Biochemist: The target is a CdiI immunity protein domain-containing protein from Pseudomonadaceae: MGVLEVCLDVLEIRNWISEKLMLIRSDISKEAFSDISHYMTHGEYEMAFEYLLLEVMDLKLNEKFIDGEVVEIAVCLGLDRDYHYDENFWQRLSSIWGRILYEVAES

The starting antibody Fv is: VH: EVQLVESGGGLVQPGGSLRLSCAASGFTINKYGIHWVRQAPGKGLEWVAYINTYQGQTSYADSVKGRFTISADTSKNTAYLQMNSLRAEDTAVYYCAREQPSEDRPYFFYLGYWGQGTLVTVSS VL: DIQMTQSPSSLSASVGDRVTITCRASQSVFLSLAWYQQKPGKAPKLLIYSAANLQSGVPSRFSGSRSGTDFTLTISSLQPEDFATYYCQQSVTPYGWTFGQGTKVEIK

Here is the predicted structure of the unmutated complex.
């Protein structure tokens, strides 16, 4: 309950994903755009975000994204503890955009 | 208990150099980010620099880039701020501070622990 | 760098008054904003982290809120010990951290 009070609301997350999807629309395939859009229209924001960020990382579009924004959304969606496409999603994301705890760096 | 003690402040001429020390106790300096924050007399707080030894990261305010270097000696549990090419506008109390991870959001950090400050005066 | 613009630069209020201090970020910092209190001759003290969370030991009369890039520190009933200067501070990586210019609160 306290975590929900300090985390971004779902509308902010949805708007962020939509904005970034449009930012890279021309860089991704029609299939990727369609799949991410499908998750968005069905409220599957964890799936949409993970897929979007995997495309960004695989296509090396990282510099179009502000580090604090990426990490904030990932943590709010619980993707620091869970994943749907890539077992190493959080490790990859946090190595590019994150500031991590010492304990995590040692694992 | 977590403590930070700054030292090395003093009077220096413009163009001169000075090295500040931040001696840490109650925690291991290689496990937390360390910041320098300064405050000119009668003015507000200005973030200066950051070091995190476990990720090998440093960062500097634009006002000090190229002149100041933050470093740490983990064997002495001490951080340093090497200040070169000093200017009158660098006159300030310099605080060191340790990051505190947020309890609910452990990848987000704030300055929870501060030293008492050390005064640097740059004057001809 | 992300600039933090605080207002007002100073204010005077009576014990028991509700005090509101605002801070605007030049671009989104999401929830990566803290509020600090500094009394004369002392180091700053963290009051609020993640925009709205009270630091341990901070009285419940202090609260923080966010609306987009606008952040507010509120003291619901000003006490004599709340005479101080208050700073907001953003902590968004990879930007350098930045403070607002401060708001001095004086007790009438």

Structural biologist: Every structure and outcome here is a model's prediction, not a laboratory measurement.

Biochemist: With heavy (H:) and light (L:) chains numbered sequentially and target residues unprefixed, the first trial is L:S32R. What does that CDR-L1 serine touch?

Structural biologist: It hydrogen-bonds to Glu72 through its backbone and side chain. With arginine, computed binding goes down, and the model cannot place the antibody confidently. Arginine could pair with glutamate, but may be too bulky here.

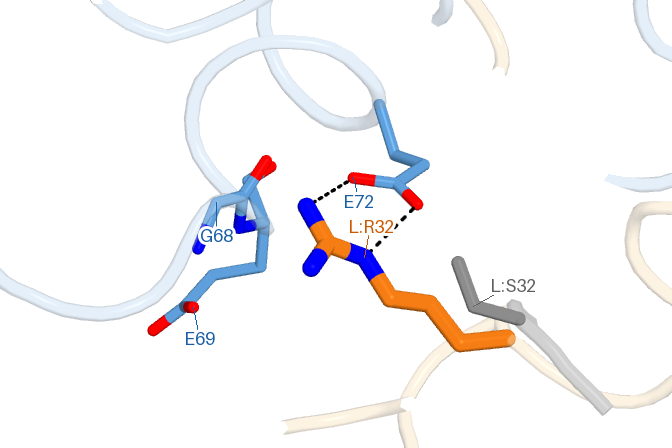
L:S32R near Gly68, Glu69 and Glu72, with the old side chain gray, the new one orange and target residues blue. These views use one predicted model apiece and draw its polar contacts as dashes; a bond that most other predictions lack is treated as absent in the text.

Biochemist: What about H:N30D + H:Y107M?

Structural biologist: H:Asn30 in CDR-H1 grazes Tyr102, while H:Tyr107 in CDR-H3 packs against Val75, Asp80 and Trp90. The pair underperforms in silico, without a reliable pose. Losing the aromatic ring may matter, but the two effects cannot be separated.

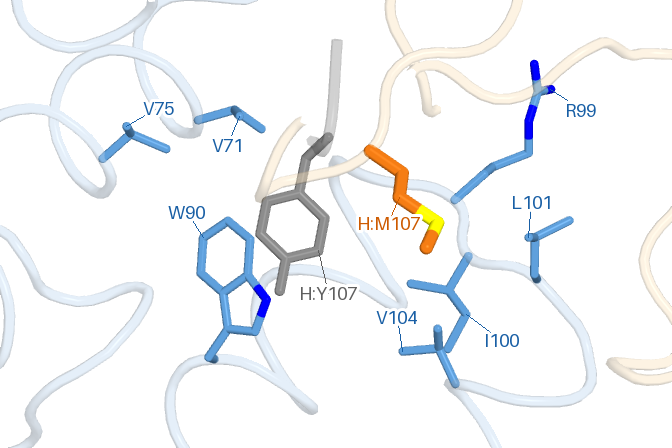
H:Y107M near Val75, Trp90 and Ile100.

Biochemist: And H:K31Y, in CDR-H1?

Structural biologist: The lysine lies against Tyr102. Predicted affinity falls, and the placement becomes uncertain. Perhaps a flexible chain fits alongside that ring better than a second ring does.

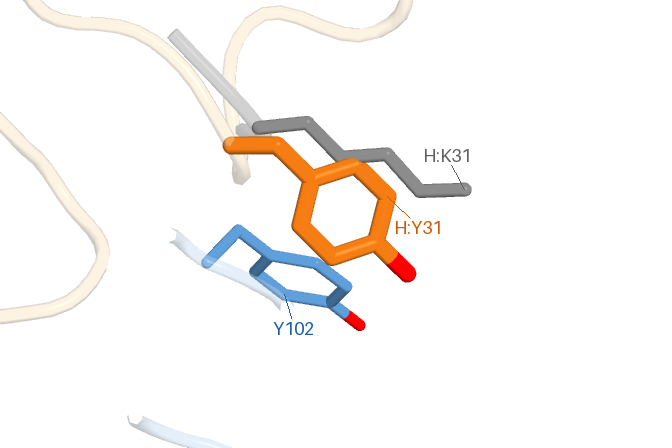
H:K31Y near Tyr102, overlaid on the earlier design's pose.

Biochemist: How does L:G96P fare?

Structural biologist: This CDR-L3 glycine has no steady target contact. The mutation comes out ahead in the prediction and joins the reference, our best design so far. Proline makes no steady contact either, but L:Tyr95 gains a hydrogen bond to Arg99. L:Leu31 now packs on Glu72, although it and L:Ser32 lose their hydrogen bonds there, and H:Asp104 approaches the like-charged Glu5. These mixed changes don't explain the gain; proline may stiffen the loop in a useful shape.

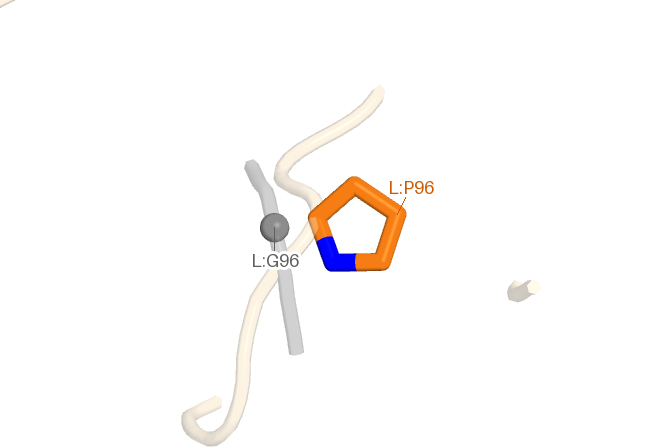
L:G96P, with no target residue close enough to draw.

Biochemist: Next is H:Y107R.

Structural biologist: In the new reference, that tyrosine rests on Asp80, Trp90 and Ile100. Computed binding goes down sharply, and no dependable pose emerges. Despite the nearby aspartate, this largely nonpolar patch seems to prefer a ring to a charge.

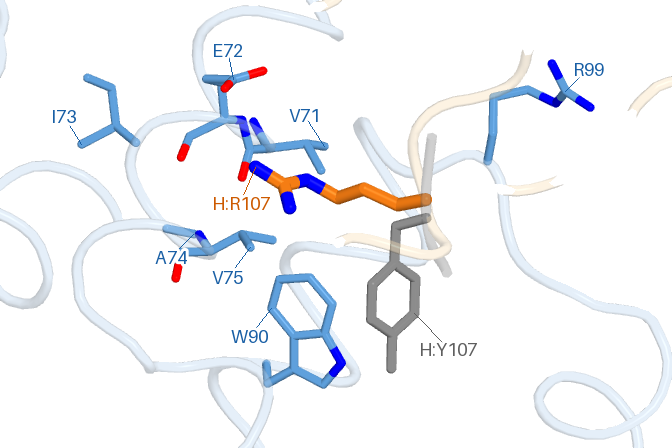
H:Y107R near Val71, Val75, Trp90 and Arg99, overlaid on the earlier design's pose.

Biochemist: What happens with H:Y107P + L:Y95F?

Structural biologist: H:Tyr107 covers that same patch, and L:Tyr95 hydrogen-bonds to Arg99. This variant is less likely to bind, by the model, and its pose is unresolved. Proline lacks tyrosine's reach and phenylalanine lacks its hydroxyl, so either could contribute.

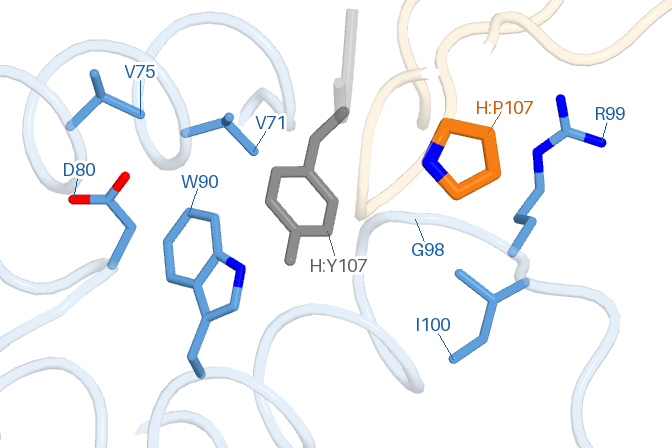
H:Y107P near Asp80, Trp90 and Ile100.

Biochemist: And H:Y107R + L:F30H?

Structural biologist: Besides H:Tyr107, this replaces a CDR-L1 ring nestled among Leu8, Trp16, Glu69, Glu72 and Ile73. Predicted affinity falls steeply, with no trustworthy placement. Histidine may be too polar for that pocket, but the arginine alone already causes a large drop.

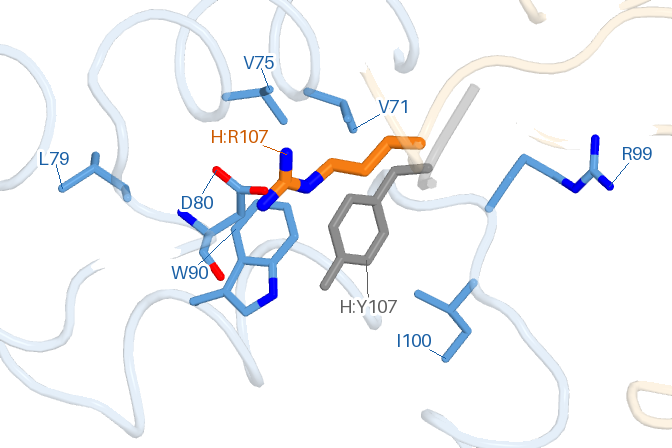
H:Y107R near Val75, Asp80 and Trp90, overlaid on the earlier design's pose.

Biochemist: What does L:T93Y do?

Structural biologist: This CDR-L3 threonine hydrogen-bonds to the Gly68 backbone through both its own backbone and its hydroxyl. Tyrosine comes out behind in the prediction. It packs on Trp97, Gly98 and Arg99 instead, and L:Tyr95 loses its Arg99 bond. Hydrogen bonds appear from H:Gln55 to Ile100 and from CDR-L1 to Glu72, but apparently don't compensate. A large ring probably keeps the loop from sitting against Gly68.

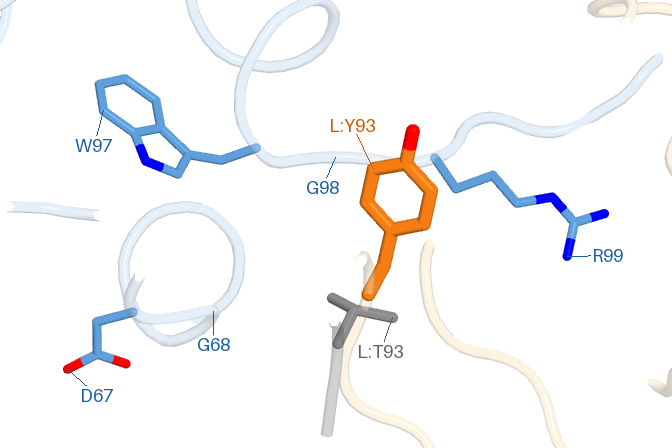
L:T93Y near Gly68, Trp97, Gly98 and Arg99.

Biochemist: Then comes H:P106Y + L:L31Y.

Structural biologist: H:Pro106 in CDR-H3 brushes Leu101, and L:Leu31 in CDR-L1 packs on Val6, Cys7 and Glu72. The pair badly underperforms in silico, leaving the model unsure where the antibody sits. Either ring could crowd the interface, and removing proline may loosen its loop.

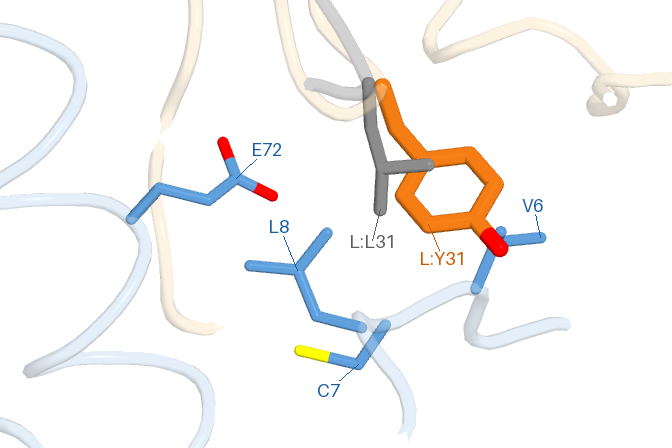
L:L31Y near Val6, Cys7, Leu8 and Glu72, overlaid on the earlier design's pose.

Biochemist: How about H:E103K + L:T93S?

Structural biologist: H:Glu103 in CDR-H3 has no steady contact, while L:Thr93 makes those two bonds to Gly68. Predicted affinity rises, and both mutations enter the reference. Serine keeps the backbone-to-backbone bond, and L:Tyr95 trades its Arg99 bond for packing on Ile66. The lysine finds no steady partner, though its charge may suit this acidic target. Neither mutation can be credited alone.

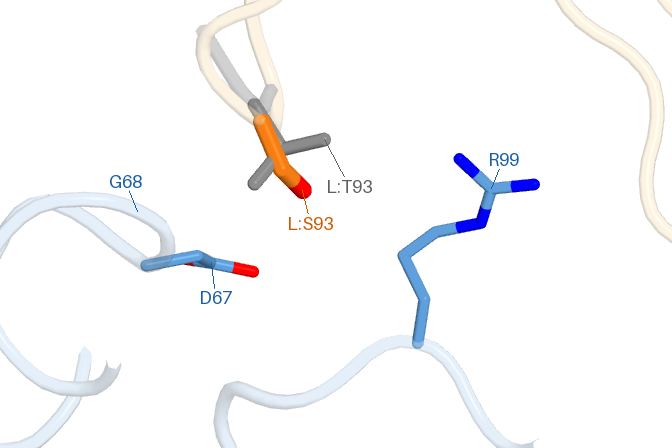
L:T93S near Asp67, Gly68 and Arg99.

Biochemist: What about L:L31I?

Structural biologist: The leucine still sits against Val6, Cys7 and Glu72. With its isomer, the antibody is much less likely to bind, by the model, and has no convincing pose. Isoleucine branches closer to the backbone, so shape seems to matter as well as hydrophobicity.

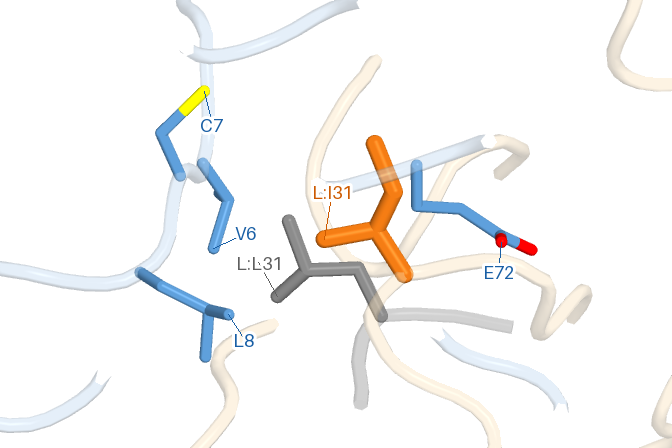
L:L31I near Val6, Cys7, Leu8 and Glu72.

Biochemist: And H:F109M, in CDR-H3?

Structural biologist: That phenylalanine packs on Arg99 and Leu101. Computed binding goes down a long way. Methionine keeps Leu101 but loses Arg99, suggesting that the arginine needs a flat aromatic face to lie against.

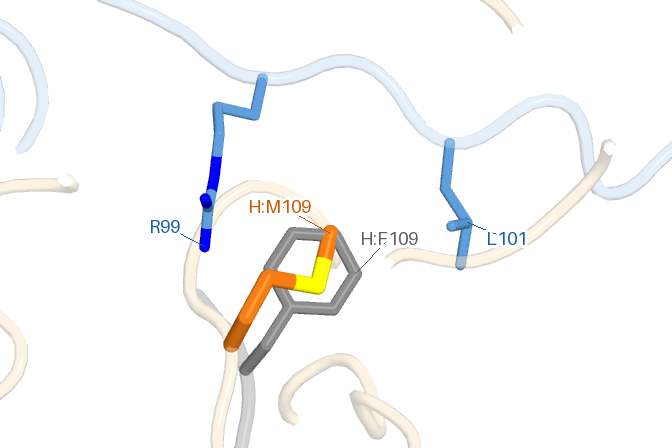
H:F109M near Arg99 and Leu101.

Biochemist: What does H:Q55Y + H:F109Y give?

Structural biologist: H:Gln55 in CDR-H2 touches Ile100, and H:Phe109 has those same two partners. The variant comes out far behind in the prediction, with its docking uncertain. A ring alone may not suffice at H:109 if the added hydroxyl has no room, but the bulkier H:Tyr55 could equally be responsible.

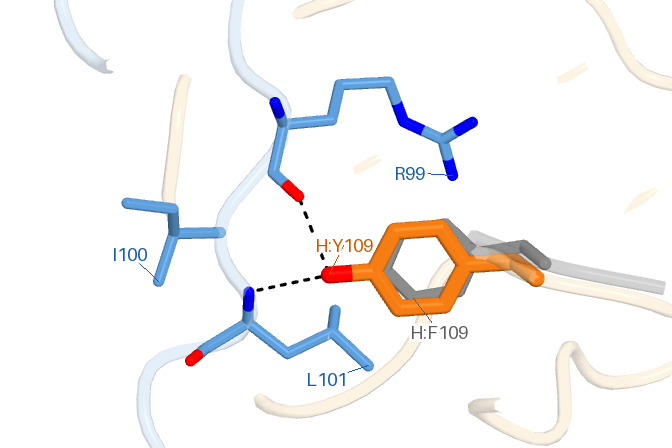
H:F109Y near Arg99, Ile100 and Leu101.

Biochemist: Next is L:N53L + L:V92L.

Structural biologist: L:Asn53 in CDR-L2 only skims Val3, Leu4 and Val6, and L:Val92 in CDR-L3 hardly reaches Ile66 and Gly68. The pair outperforms the reference in silico and replaces it. L:Leu53 packs on Glu5 and Val6, and L:Leu92 on Ile66 and Gly68. Both plausibly turn loose contacts into snug nonpolar ones, though their shares are unknown.

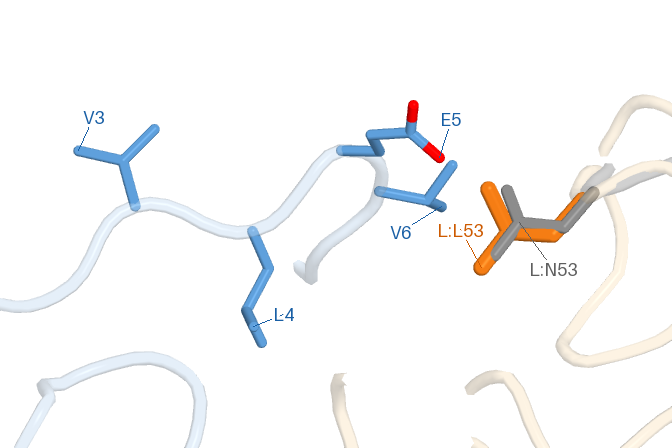
L:N53L near Val3, Leu4, Glu5 and Val6.

Biochemist: How does H:R105Y fare?

Structural biologist: This CDR-H3 arginine packs on Leu4 and forms a salt bridge with Glu72. Predicted affinity falls substantially. Tyrosine packs on Val3, Leu4 and Val75, and CDR-L1 regains hydrogen bonds to Glu72, while L:Leu53 loses Glu5. The missing salt bridge probably outweighs the added contacts.

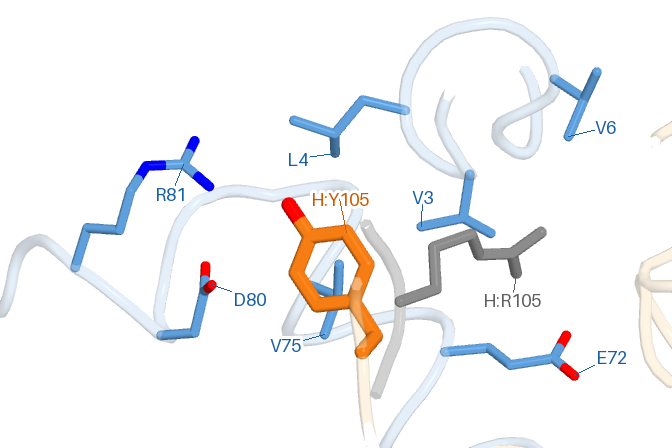
H:R105Y near Val3, Leu4, Glu72 and Val75.

Biochemist: And L:F30R + L:S93L?

Structural biologist: L:Phe30 fills the pocket by Leu8, Trp16 and Ile73, and L:Ser93 bonds to the Gly68 backbone. Computed binding goes down markedly, and the model settles on no clear pose. Burying a charge in that pocket could be costly, as could extra bulk beside Gly68.

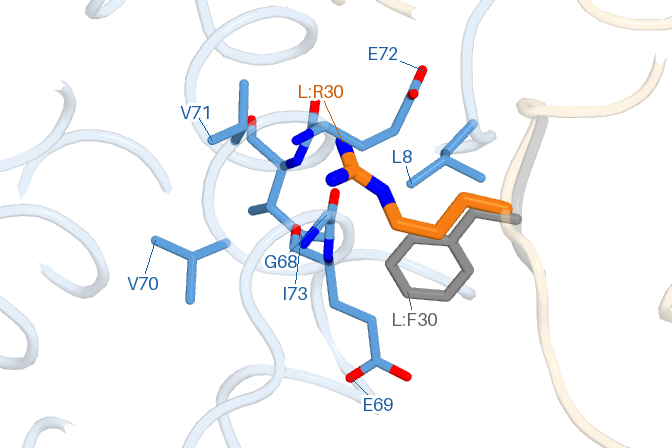
L:F30R near Leu8, Glu69, Glu72 and Ile73, overlaid on the earlier design's pose.

Biochemist: What about L:L31D + L:S93Y?

Structural biologist: The leucine contacts Val6, Cys7 and Glu72, and the serine holds Gly68. This pair lands well behind in the prediction, again without a credible pose. Aspartate would give up nonpolar packing and put a negative charge near Glu72, and tyrosine at L:93 has already fared poorly alone.

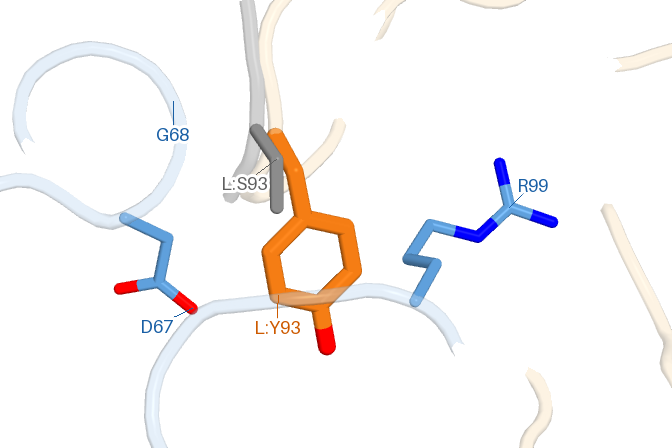
L:S93Y near Asp67, Gly68 and Arg99.

Biochemist: Which design is best overall?

Structural biologist: The one carrying H:E103K + L:N53L + L:V92L + L:T93S + L:G96P. It far outperforms the start in silico, with a confidently predicted interface: VH: EVQLVESGGGLVQPGGSLRLSCAASGFTINKYGIHWVRQAPGKGLEWVAYINTYQGQTSYADSVKGRFTISADTSKNTAYLQMNSLRAEDTAVYYCAREQPSKDRPYFFYLGYWGQGTLVTVSS VL: DIQMTQSPSSLSASVGDRVTITCRASQSVFLSLAWYQQKPGKAPKLLIYSAALLQSGVPSRFSGSRSGTDFTLTISSLQPEDFATYYCQQSLSPYPWTFGQGTKVEIK

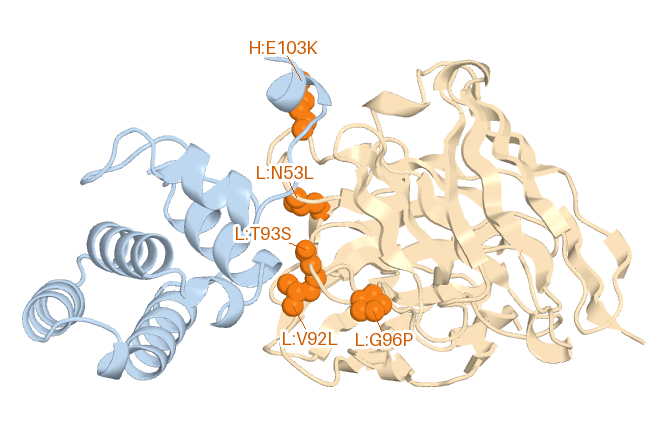
The whole final complex, with the target pale blue, the binder pale orange and side chains that differ from the start as orange spheres.

Biochemist: So what does this target want from a binder?

Structural biologist: The predictions favor aromatic rings at H:107 against Trp90 and at H:109 against Arg99 and Leu101, arginine at H:105 for Glu72, and leucine at L:31. Lysine at H:31 is preferred to tyrosine. The pocket by Trp16 holds L:Phe30, although that position never changes alone. In CDR-L3, they favor proline at L:96 and a small residue at L:93 that preserves the Gly68 backbone bond. Leucines at L:53 and L:92 help as a pair.

Some modelled contacts go untested: H:Tyr50 and H:Glu99 with Arg99, H:Tyr54 with Ile100 and Tyr102, H:Phe108 with Val71, Glu72 and Val75, and framework L:Arg66 with Glu12.

The predictions argue against charge in place of the packed rings, bulk at L:32 or L:93, reshaping L:Leu31, and trading the Glu72 salt bridge for more packing.